# An antibody Fv against a saccharopine dehydrogenase domain

The starting design was an antibody Fv that sat against helices and strands of its target through heavy CDR-H2 and CDR-H3, with the light chain at one edge. The target was the saccharopine dehydrogenase NADP-binding domain-containing protein of Vagococcus fluvialis, possibly just one domain of it. All structures and binding effects described here were computed, and none was measured in a laboratory.

Target sequence: MKNKLLIIGGHGAVGSIILKDLIRKGIPESKIVIAGRNKEKMAAFIKKEKLAIDYLTLDIHQPVDKEVLKDIRMILMCIDQVGTEFVSELINLKIDYVDIYS

Starting design: VH: QVHLVQSGAEVKEPGSSVTVSCKASGGSFSNNPISWVRQAPGQGLEWMGGIFPMFDFTTSAQRFQGRVTFTADESTTTVYMDLSSLRSDDTAVYYCARGDEDDLYYLLSGSYEYLASWGQGTLVTVSS VL: EIVMTQSPATLSLSSGERATLSCRASRSVDNYLAWYQQKPGQAPRLLIYDASNLATGFSARFAGSGSGTEFTLTISSLQSEDSAIYYCQQGYEPQSWTFGQGTKVEIK

Backbone model:
């Protein structure tokens, strides 16, 4: 069921501020997933902040694994990306996409 | 402009249930929570809970827990409030309401900490 | 839950006078405080959001101020169409919003 928000870079400087604001506004932690390349940094961030969110290891410069994104309704991009291949695959998966740098 | 149109007034017997519908138009439906607020005659406003359709996520105020259910139908942009085990002190006007839609993205600057748009209200009368 | 307490219960003033309505929160709600105007037989209307921002469609005669636990709604020159009940509401505590009990403003 597609009902989760994925925050790419949600453990970073900008992404963590947005993430905490969304939780304060009442977005359930169980519906939030963060993504990035560094599993250890994400796990440490979640533990330090005492959050009940999940994380994904994801490289936006690699082909999208459909199964990894199966429950994702919307992606919030919180890192400055280059290229459009990732966004094109999201359109095919009917995942809503928001980029804070555009 | 967001418009919320509710179903008509109802007269109910104690112990029965009621469903009030709220059809939203003029904005994004799934990514804006819709709240329910009731007002007994001559009384103030009471938040009952709501639904965030995008997340299929509902909340209810503690005093209604176990008696109220919220559902959403994205295909008709309609939310429903079901209140069961009705008693005479459930007589009230029931409002649906939601935050304002932002020019940017709803998650970043969405206005769901306050209720910018309100339905016209639905009077539910529970006879004694 | 956060209890919102409004005073006075009723404010009876002449046209042109300055109305001052108070709203107190039992715990800090930062600036997540809204005011609503409700006339008889109508749904509430959002009047003030984020403590001090005037909603579309209201005269600049209305002003909100305050933060934390103490908030004020001021009507600088009361007009007959301002006769209504005014409610404050905190939006700070997610999934547990509460309203004040209301202040009725009436014109003599």
């Amino acid at each position: 069921m597609k009902n989760k928000l994925l925050i790419i870079g949600g453990h970073g400087a900008v992404g963590s501020i947005i993430l905490k604001d969304l939780i304060r506004k009442g977005i359930p932690e169980s519906k939030i997933v963060i993504a990035g390349r560094n599993k250890e940094k994400m796990a440490a961030f979640i533990k330090k902040e005492k959050l009940a969110i999940d994380y994904l290891t994801l490289d936006i410069h690699q082909p999208v694994d459909k199964e990894v994104l199966k429950d994702i309704r919307m992606i919030l991009m919180c890192i400055d990306q280059v290229g459009t291949e990732f966004v094109s695959e999201l359109i095919n998966l009917k995942i809503d996409y928001v980029d804070i740098y555009s | 402009q967001v418009h919320l149109v509710q179903s008509g007034a109802e007269v109910k017997e104690p112990g029965s249930s009621v469903t009030v519908s709220c059809k939203a138009s003029g904005g994004s439906f799934s990514n804006n929570p819709i709240s329910w607020v009731r007002q007994a005659p001559g009384q103030g406003l009471e938040w009952m809970g709501g639904i965030f359709p995008m997340f299929d996520f509902t909340t209810s105020a503690q005093r209604f827990q176990g008696r109220v259910t919220f559902t959403a139908d994205e295909s008709t942009t309609t939310v429903y409030m079901d209140l069961s085990s009705l008693r005479s002190d459930d007589t009230a006007v029931y409002y649906c309401a939601r935050g304002d839609e932002d020019d940017l993205y709803y998650l970043l600057s969405g206005s769901y900490e306050y209720l910018a748009s309100w339905g016209q209200g639905t009077l539910v009368t529970v006879s004694s | 839950e956060i209890v919102m307490t409004q005073s006075p219960a009723t404010l009876s003033l002449s046209s042109g006078e300055r109305a001052t309505l108070s709203c107190r929160a039992s715990r800090s709600v930062d600036n997540y405080l809204a005011w609503y105007q409700q006339k008889p037989g109508q749904a509430p209307r959002l009047l003030i959001y984020d403590a001090s921002n005037l909603a579309t469609g209201f005269s600049a005669r209305f002003a909100g101020s305050g933060s934390g636990t103490e908030f004020t709604l001021t009507i600088s020159s009361l007009q007959s169409e301002d006769s209504a009940i005014y409610y404050c509401q905190q939006g700070y505590e997610p999934q547990s919003w509460t309203f004040g009990q209301g202040t009725k403003v009436e014109i003599k």

Numbering runs sequentially along each chain, without an antibody numbering scheme. Antibody residues are marked heavy or light, and unmarked residues belong to the target.

In CDR-H2, heavy Phe52, Met54, Phe55 and Phe57 covered target Leu5, Ile27, Pro28, Lys31, Arg73 and Met74. In CDR-H3, heavy Tyr105, Leu107 and Leu108 lay against the target's strands, while heavy Tyr112 and Glu113 met its helical Lys25 and Arg24. Heavy Ser30 and Glu74 made polar contacts with target Arg73, and light Tyr32 and Pro94 reached target Arg24 and Gly26.

Each mutant was built on and compared with the reference, the best design up to that point.

## Heavy Phe52→Gly, heavy Phe57→Met, light Gly91→Arg

Heavy Phe52 had rested on target Ile27 and heavy Phe57 on Pro28, while light Gly91 grazed Arg24. The mutant ranked far lower, and no reliable complex could be modelled. Losing both rings probably stripped cover from the target loop, and the new arginine may have repelled Arg24.

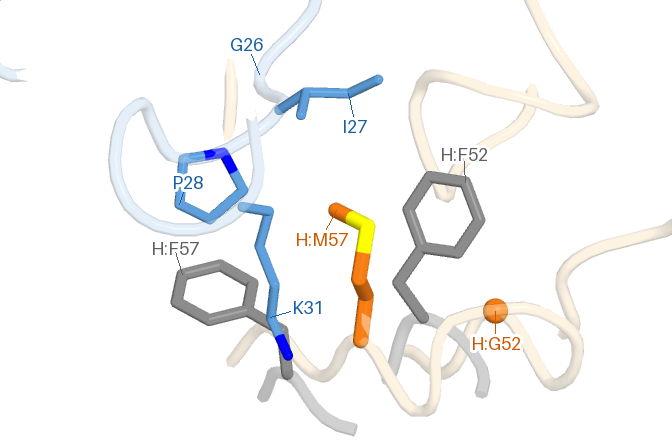
Heavy Phe57→Met and Phe52→Gly by target Gly26, Ile27, Pro28 and Lys31, with old side chains gray, new ones orange and target residues blue. Here and below, any dashes link polar atoms that lie close in one sampled model; a bond that most other predictions lack is treated as absent in the text.

## Heavy Phe52→Arg, Tyr105→Glu, Gly110→Glu

Heavy Phe52 had contacted target Ile27, heavy Tyr105 had lain against Val98, and heavy Gly110 had brushed Lys25. The calculation strongly disfavored this combination and left its placement uncertain. Charged groups were plausibly poor substitutes for rings on nonpolar surfaces.

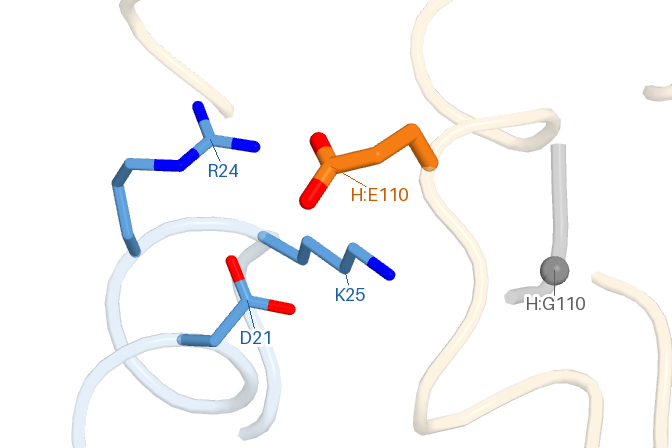
Heavy Gly110→Glu near target Asp21, Arg24 and Lys25, with the mutant laid onto the earlier design's pose.

## Heavy Tyr106→Phe, light Gly91→Leu

Heavy Tyr106 had no consistent target contact, and light Gly91 only skimmed Arg24. These changes were predicted to strengthen binding, and the mutant became the reference.

Heavy Phe106 now lay against target Met74, while light Leu91 remained marginal. Heavy Phe57 gained Ile27, heavy Leu104 reached Asp96, and heavy Tyr105 hydrogen-bonded to the Asp99 backbone, although the salt bridge from heavy Glu74 to Arg73 disappeared. Removing the hydroxyl may have let the ring settle beside methionine, but neither change was tested alone.

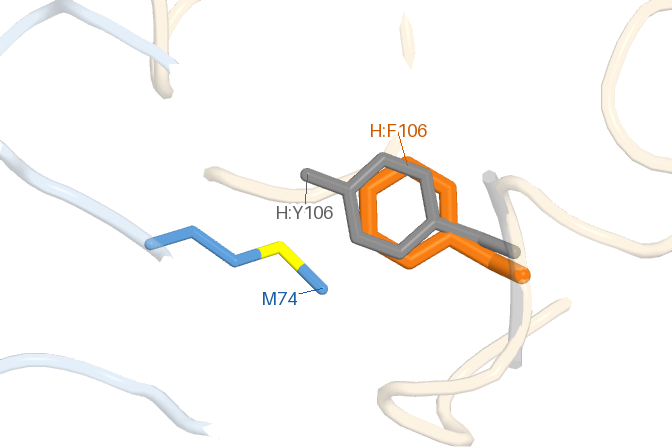
Heavy Tyr106→Phe beside target Met74.

## Heavy Leu107→Ser, Ala116→Met

Heavy Leu107 had nestled among target Leu5, Leu22 and Met74, whereas heavy Ala116 made no lasting contact. This mutant was expected to be a much weaker binder. Heavy Ser107 offered only a backbone hydrogen bond to Lys25, and heavy Met116 stayed off the target. A small polar side chain probably left the hydrophobic pocket unfilled.

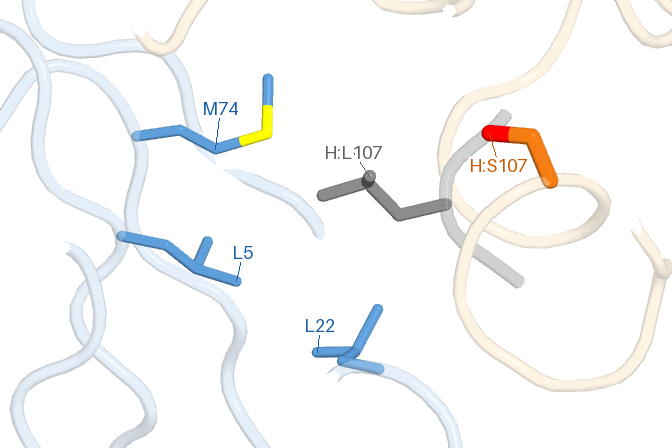
Heavy Leu107→Ser with target Leu5, Leu22 and Met74.

## Heavy Leu104→Asp, Gly110→Ser

Heavy Leu104 had leaned on target Asp96, and heavy Gly110 sat at the fringe of Lys25. Together the changes were predicted to diminish binding sharply. Heavy Asp104 lost the contact, while heavy Ser110 stayed peripheral. Repulsion between the aspartates may have contributed, and a salt bridge gained between heavy Glu113 and Arg24 did not compensate.

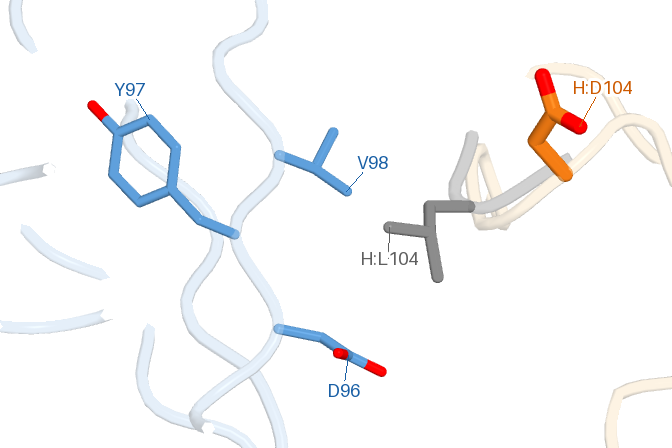
Heavy Leu104→Asp near target Asp96, Tyr97 and Val98.

## Heavy Met54→Trp, Asp56→His, Phe106→Val

Heavy Met54 had spanned target Arg73 and Met74, the backbone of heavy Asp56 had hydrogen-bonded to Lys31, and heavy Phe106 had touched Met74. The mutant ranked far below the reference and yielded no trustworthy arrangement. Tryptophan may have crowded the surface around Met74, though the changes could not be separated.

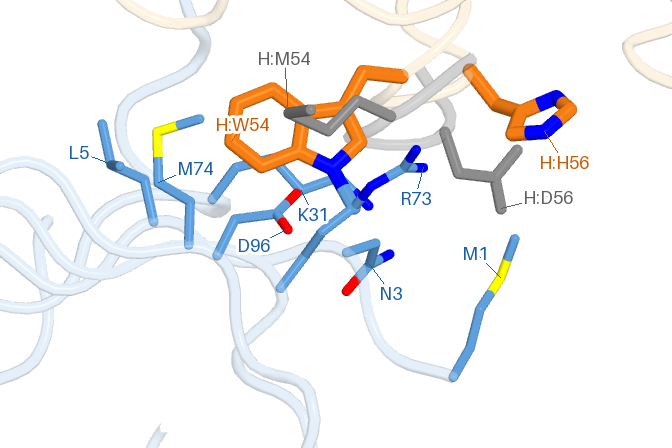
Heavy Met54→Trp and Asp56→His amid target Leu5, Lys31, Arg73, Met74 and Asp96.

## Heavy Ser30→Leu, Phe57→Tyr

Heavy Ser30 had hydrogen-bonded to target Arg73, and heavy Phe57 had covered Ile27, Pro28 and Lys31. The calculation disfavored the pair. Heavy Leu30, lacking a hydroxyl, merely brushed Arg73, and heavy Tyr57 traded Lys31 for Gly26. Either the lost bond or the altered seating of the ring could have been responsible.

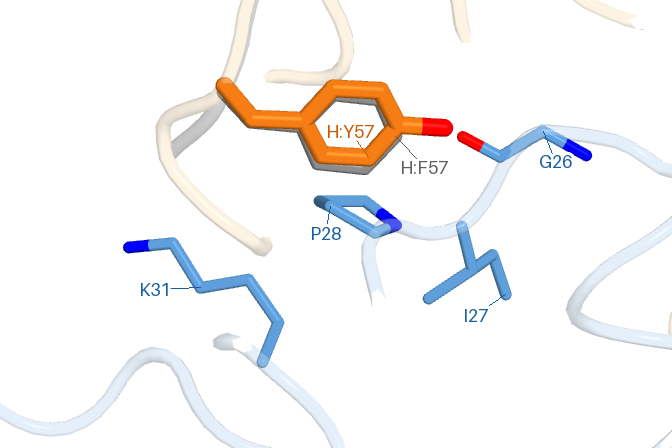
Heavy Phe57→Tyr against target Gly26, Ile27, Pro28 and Lys31.

## Heavy Phe57→Tyr, Leu107→Arg

Heavy Phe57 had lain across target Ile27, Pro28 and Lys31, and heavy Leu107 had filled the pocket at Leu5, Leu22 and Met74. Binding was predicted to weaken greatly. The antibody shifted, with heavy Arg107 moving to Val98 and Ile100 and heavy Tyr57 retaining only Pro28. The pocket probably could not accommodate a long, charged side chain.

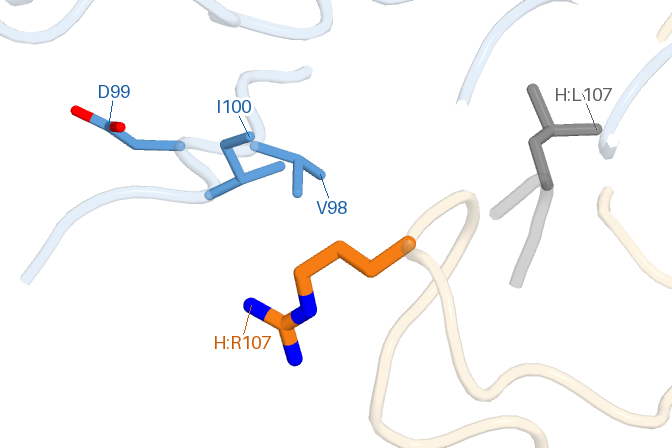
Heavy Leu107→Arg near target Val98, Asp99 and Ile100, with the old binder laid onto the new pose.

## Heavy Phe55→Arg, Leu107→Tyr

Heavy Phe55 had contacted target Lys4, Leu5 and Ile27 and bonded to Lys31 through its backbone. Heavy Leu107 had occupied the neighboring pocket. A much weaker binder was expected, and the model found no dependable placement. Arginine likely suited this nonpolar, lysine-flanked patch poorly, and tyrosine may have been too bulky for the pocket.

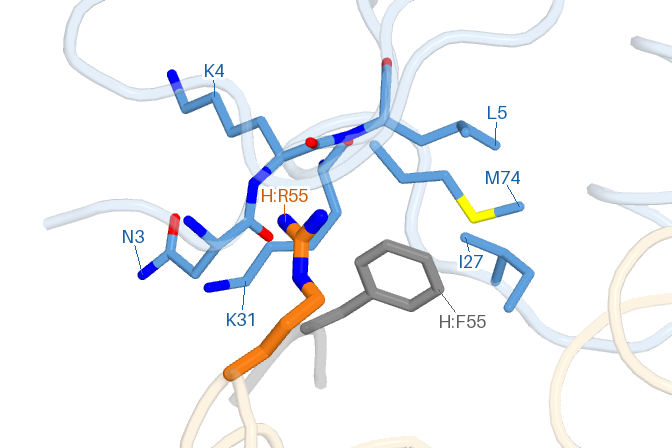
Heavy Phe55→Arg near target Lys4, Leu5, Ile27 and Lys31, with the mutant laid onto the earlier design's pose.

## Heavy Gly110→Ser, Ala116→Gly

Heavy Gly110 had glanced off target Lys25, and heavy Ala116 had no regular contact. The calculation favored this mutant, and both changes were carried into the new reference.

Neither new residue held the target steadily. Instead, heavy Glu113 gained Lys25, light Tyr92 met Arg24 and the backbone of light Leu91 hydrogen-bonded to Arg24, while heavy Ser30 released Arg73. CDR-H3 may have settled differently against the helix. The same serine had appeared alongside heavy Leu104→Asp, which pointed to the aspartate as the likelier cause of that earlier drop.

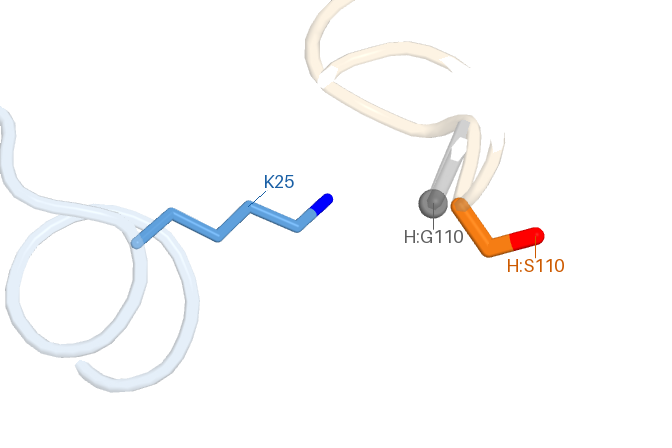
Heavy Gly110→Ser near target Lys25.

## Heavy Ser28→Thr, Asn32→Gly, Pro53→Ile

None of these residues, in CDR-H1 and CDR-H2, had touched the target consistently. The changes were predicted to boost binding, and the mutant took over as the reference. The replacements also stayed clear of the target, and heavy Phe106 lost Met74. The contacts did not explain the gain, though altered loop shape was a possibility.

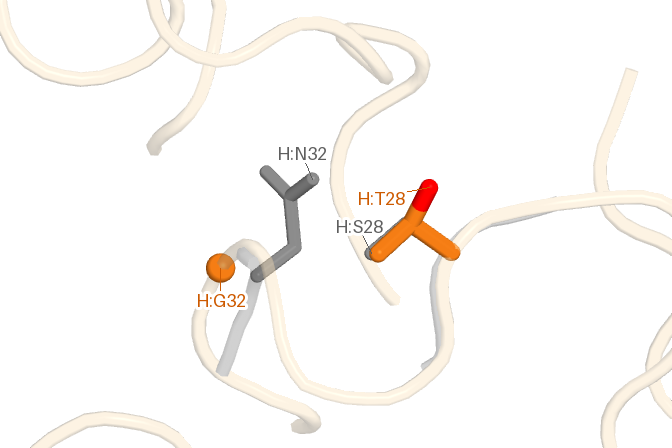
Heavy Ser28→Thr and Asn32→Gly, with no target residue close enough to be drawn.

## Heavy Ser110→Leu, Glu113→Tyr

Heavy Ser110 had been just within reach of target Lys25, while heavy Glu113 lay against Lys25 and formed a salt bridge with Arg24. The mutant ranked about level, so the reference stayed. Heavy Tyr113 kept the Lys25 contact without the salt bridge, and heavy Leu110 remained marginal. The backbone bond to Arg24 passed from light Leu91 to light Tyr92. This edge apparently tolerated different chemistries.

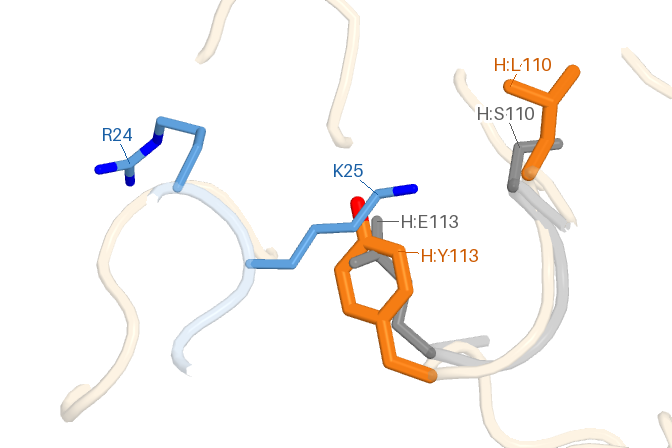
Heavy Glu113→Tyr and Ser110→Leu beside target Arg24 and Lys25.

## Heavy Phe57→Met, Tyr112→Glu

Heavy Phe57 had covered target Ile27, Pro28 and Lys31, and heavy Tyr112 had rested along Lys25. The calculation heavily disfavored these changes. Heavy Met57 held only Pro28, heavy Glu112 scarcely reached Lys25, and heavy Asp56 lost its bond to Lys31. An opposite charge seemingly could not replace a ring lying along the lysine's hydrocarbon chain.

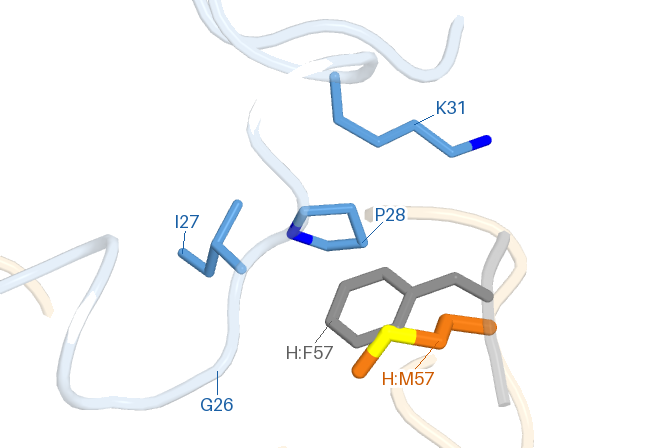
Heavy Phe57→Met by target Gly26, Ile27, Pro28 and Lys31.

## Heavy Phe57→Thr, Tyr105→Ile, Tyr112→Trp

Heavy Phe57 had bridged target Ile27, Pro28 and Lys31, heavy Tyr105 had touched Val98 and bonded to the Asp99 backbone, and heavy Tyr112 had flanked Lys25. This mutant ranked far lower. Heavy Trp112 preserved the Lys25 contact, but heavy Thr57 kept only Pro28, and heavy Ile105 kept Val98 without the hydrogen bond. Those two losses were the likelier causes.

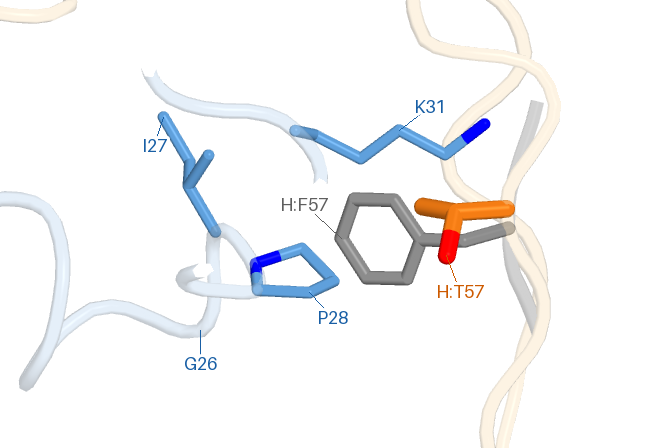
Heavy Phe57→Thr by target Gly26, Ile27, Pro28 and Lys31.

## Heavy Leu104→Thr, Leu107→Trp

Heavy Leu104 had met target Asp96, and heavy Leu107 had sat among Leu5, Leu22 and Met74. The pair was predicted to weaken binding substantially. Heavy Thr104 lost its contact. Heavy Trp107 kept the pocket and added Ile27, but heavy Tyr105 moved its hydrogen bond from Asp99 to Asp96, and heavy Leu108 left Ile18. The larger ring may have displaced its neighbors.

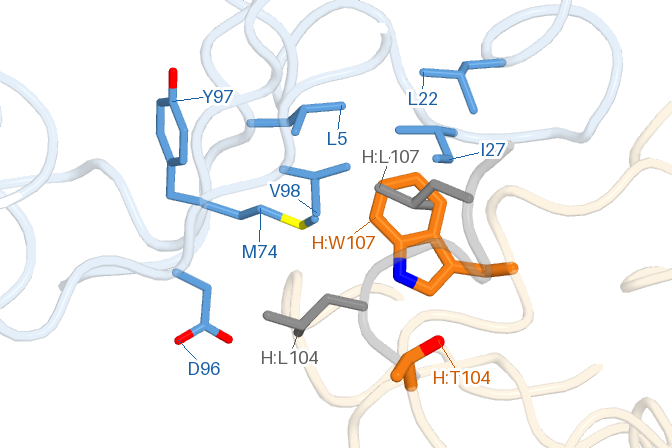
Heavy Leu107→Trp and Leu104→Thr with target Leu5, Leu22, Ile27, Met74, Asp96 and Val98.

## Heavy Met54→Gln, Ser109→Tyr

Heavy Met54 had lain over target Arg73 and Met74, and the backbone of heavy Ser109 had bonded to Lys25. The mutant was expected to be a weaker binder. Heavy Gln54 kept Arg73 and hydrogen-bonded to Asp96 but gave up Met74. Heavy Tyr109 only grazed Ile100, and heavy Ser110 took over the Lys25 bond. The new polar contact perhaps did not repay the lost nonpolar one, or the bonds lost at Lys31 and Asp99.

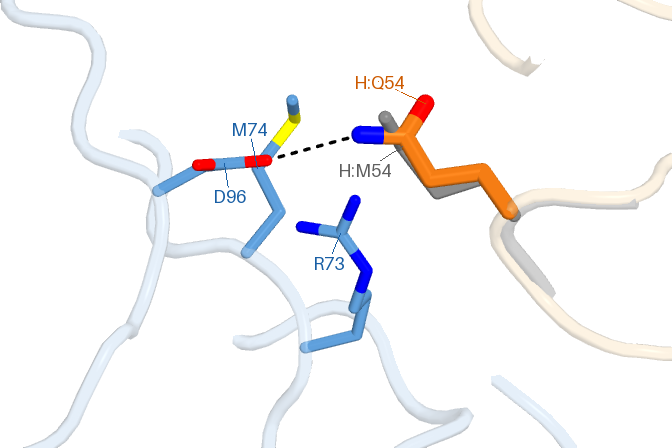
Heavy Met54→Gln with target Arg73, Met74 and Asp96.

## Heavy Phe57→Tyr, Leu104→Phe, Glu113→Gly

Heavy Phe57 had contacted target Ile27, Pro28 and Lys31, heavy Leu104 had touched Asp96, and heavy Glu113 had engaged Arg24 and Lys25. Predicted binding diminished. Heavy Tyr57 retained only Pro28, heavy Phe104 merely skimmed Val98, and heavy Gly113 made no stable contact. Reduced coverage at all these sites probably added up.

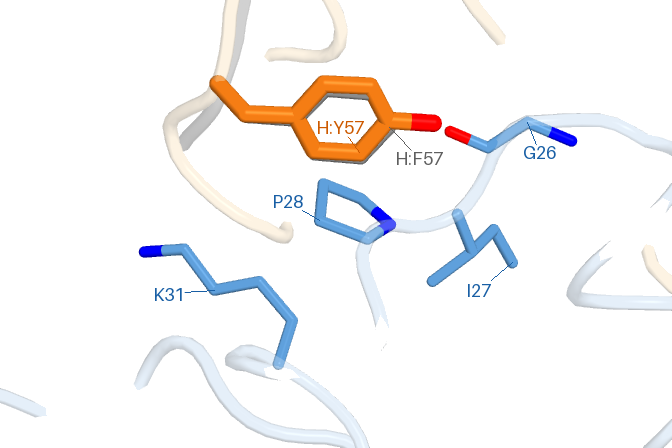
Heavy Phe57→Tyr near target Gly26, Ile27, Pro28 and Lys31.

## The final design

The best design was the reference established by heavy Ser28→Thr, Asn32→Gly and Pro53→Ile. It also carried heavy Tyr106→Phe, Gly110→Ser and Ala116→Gly, and light Gly91→Leu. It ranked far higher than the start, and its interface was predicted with confidence.

Final design: VH: QVHLVQSGAEVKEPGSSVTVSCKASGGTFSNGPISWVRQAPGQGLEWMGGIFIMFDFTTSAQRFQGRVTFTADESTTTVYMDLSSLRSDDTAVYYCARGDEDDLYFLLSSSYEYLGSWGQGTLVTVSS VL: EIVMTQSPATLSLSSGERATLSCRASRSVDNYLAWYQQKPGQAPRLLIYDASNLATGFSARFAGSGSGTEFTLTISSLQSEDSAIYYCQQLYEPQSWTFGQGTKVEIK

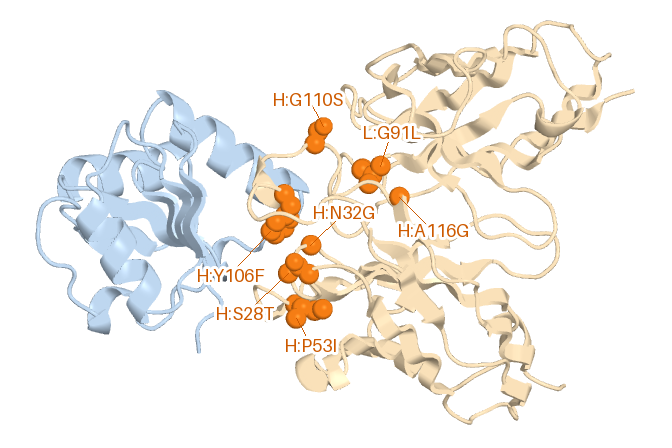
The whole final complex, with the target pale blue, the binder pale orange and side chains that differ from the start as orange spheres.

## What the target wants from a binder

The predictions favored a hydrophobic center, with heavy Leu107 among target Leu5, Leu22 and Met74 and heavy Leu108 beside Ile18 and Ile100. In CDR-H2, they favored phenylalanines at heavy 52, 55 and 57 around Ile27, and heavy Met54 over Arg73 and Met74. Along the strands, the preferred residues were heavy Leu104 at Asp96 and heavy Tyr105, which both covered Val98 and bonded to the Asp99 backbone. Target Lys25 appeared to suit an aromatic ring at heavy 112.

The rim was more forgiving. The polar contacts of heavy Ser30 and Glu74 with Arg73 vanished as the design improved, and the salt bridge from heavy Glu113 to Arg24 could be traded away with little predicted effect. The favored mutants changed only residues with little or no target contact, which makes such positions the more promising ones to vary.

The calculations argued against new charges on the nonpolar patches, an acid facing Asp96, and smaller, bulkier or charged replacements for heavy Leu107. Every mutant that replaced heavy Phe57, even with tyrosine, also ranked lower. Because changes always came in groups, these preferences remain inferences from recurring patterns.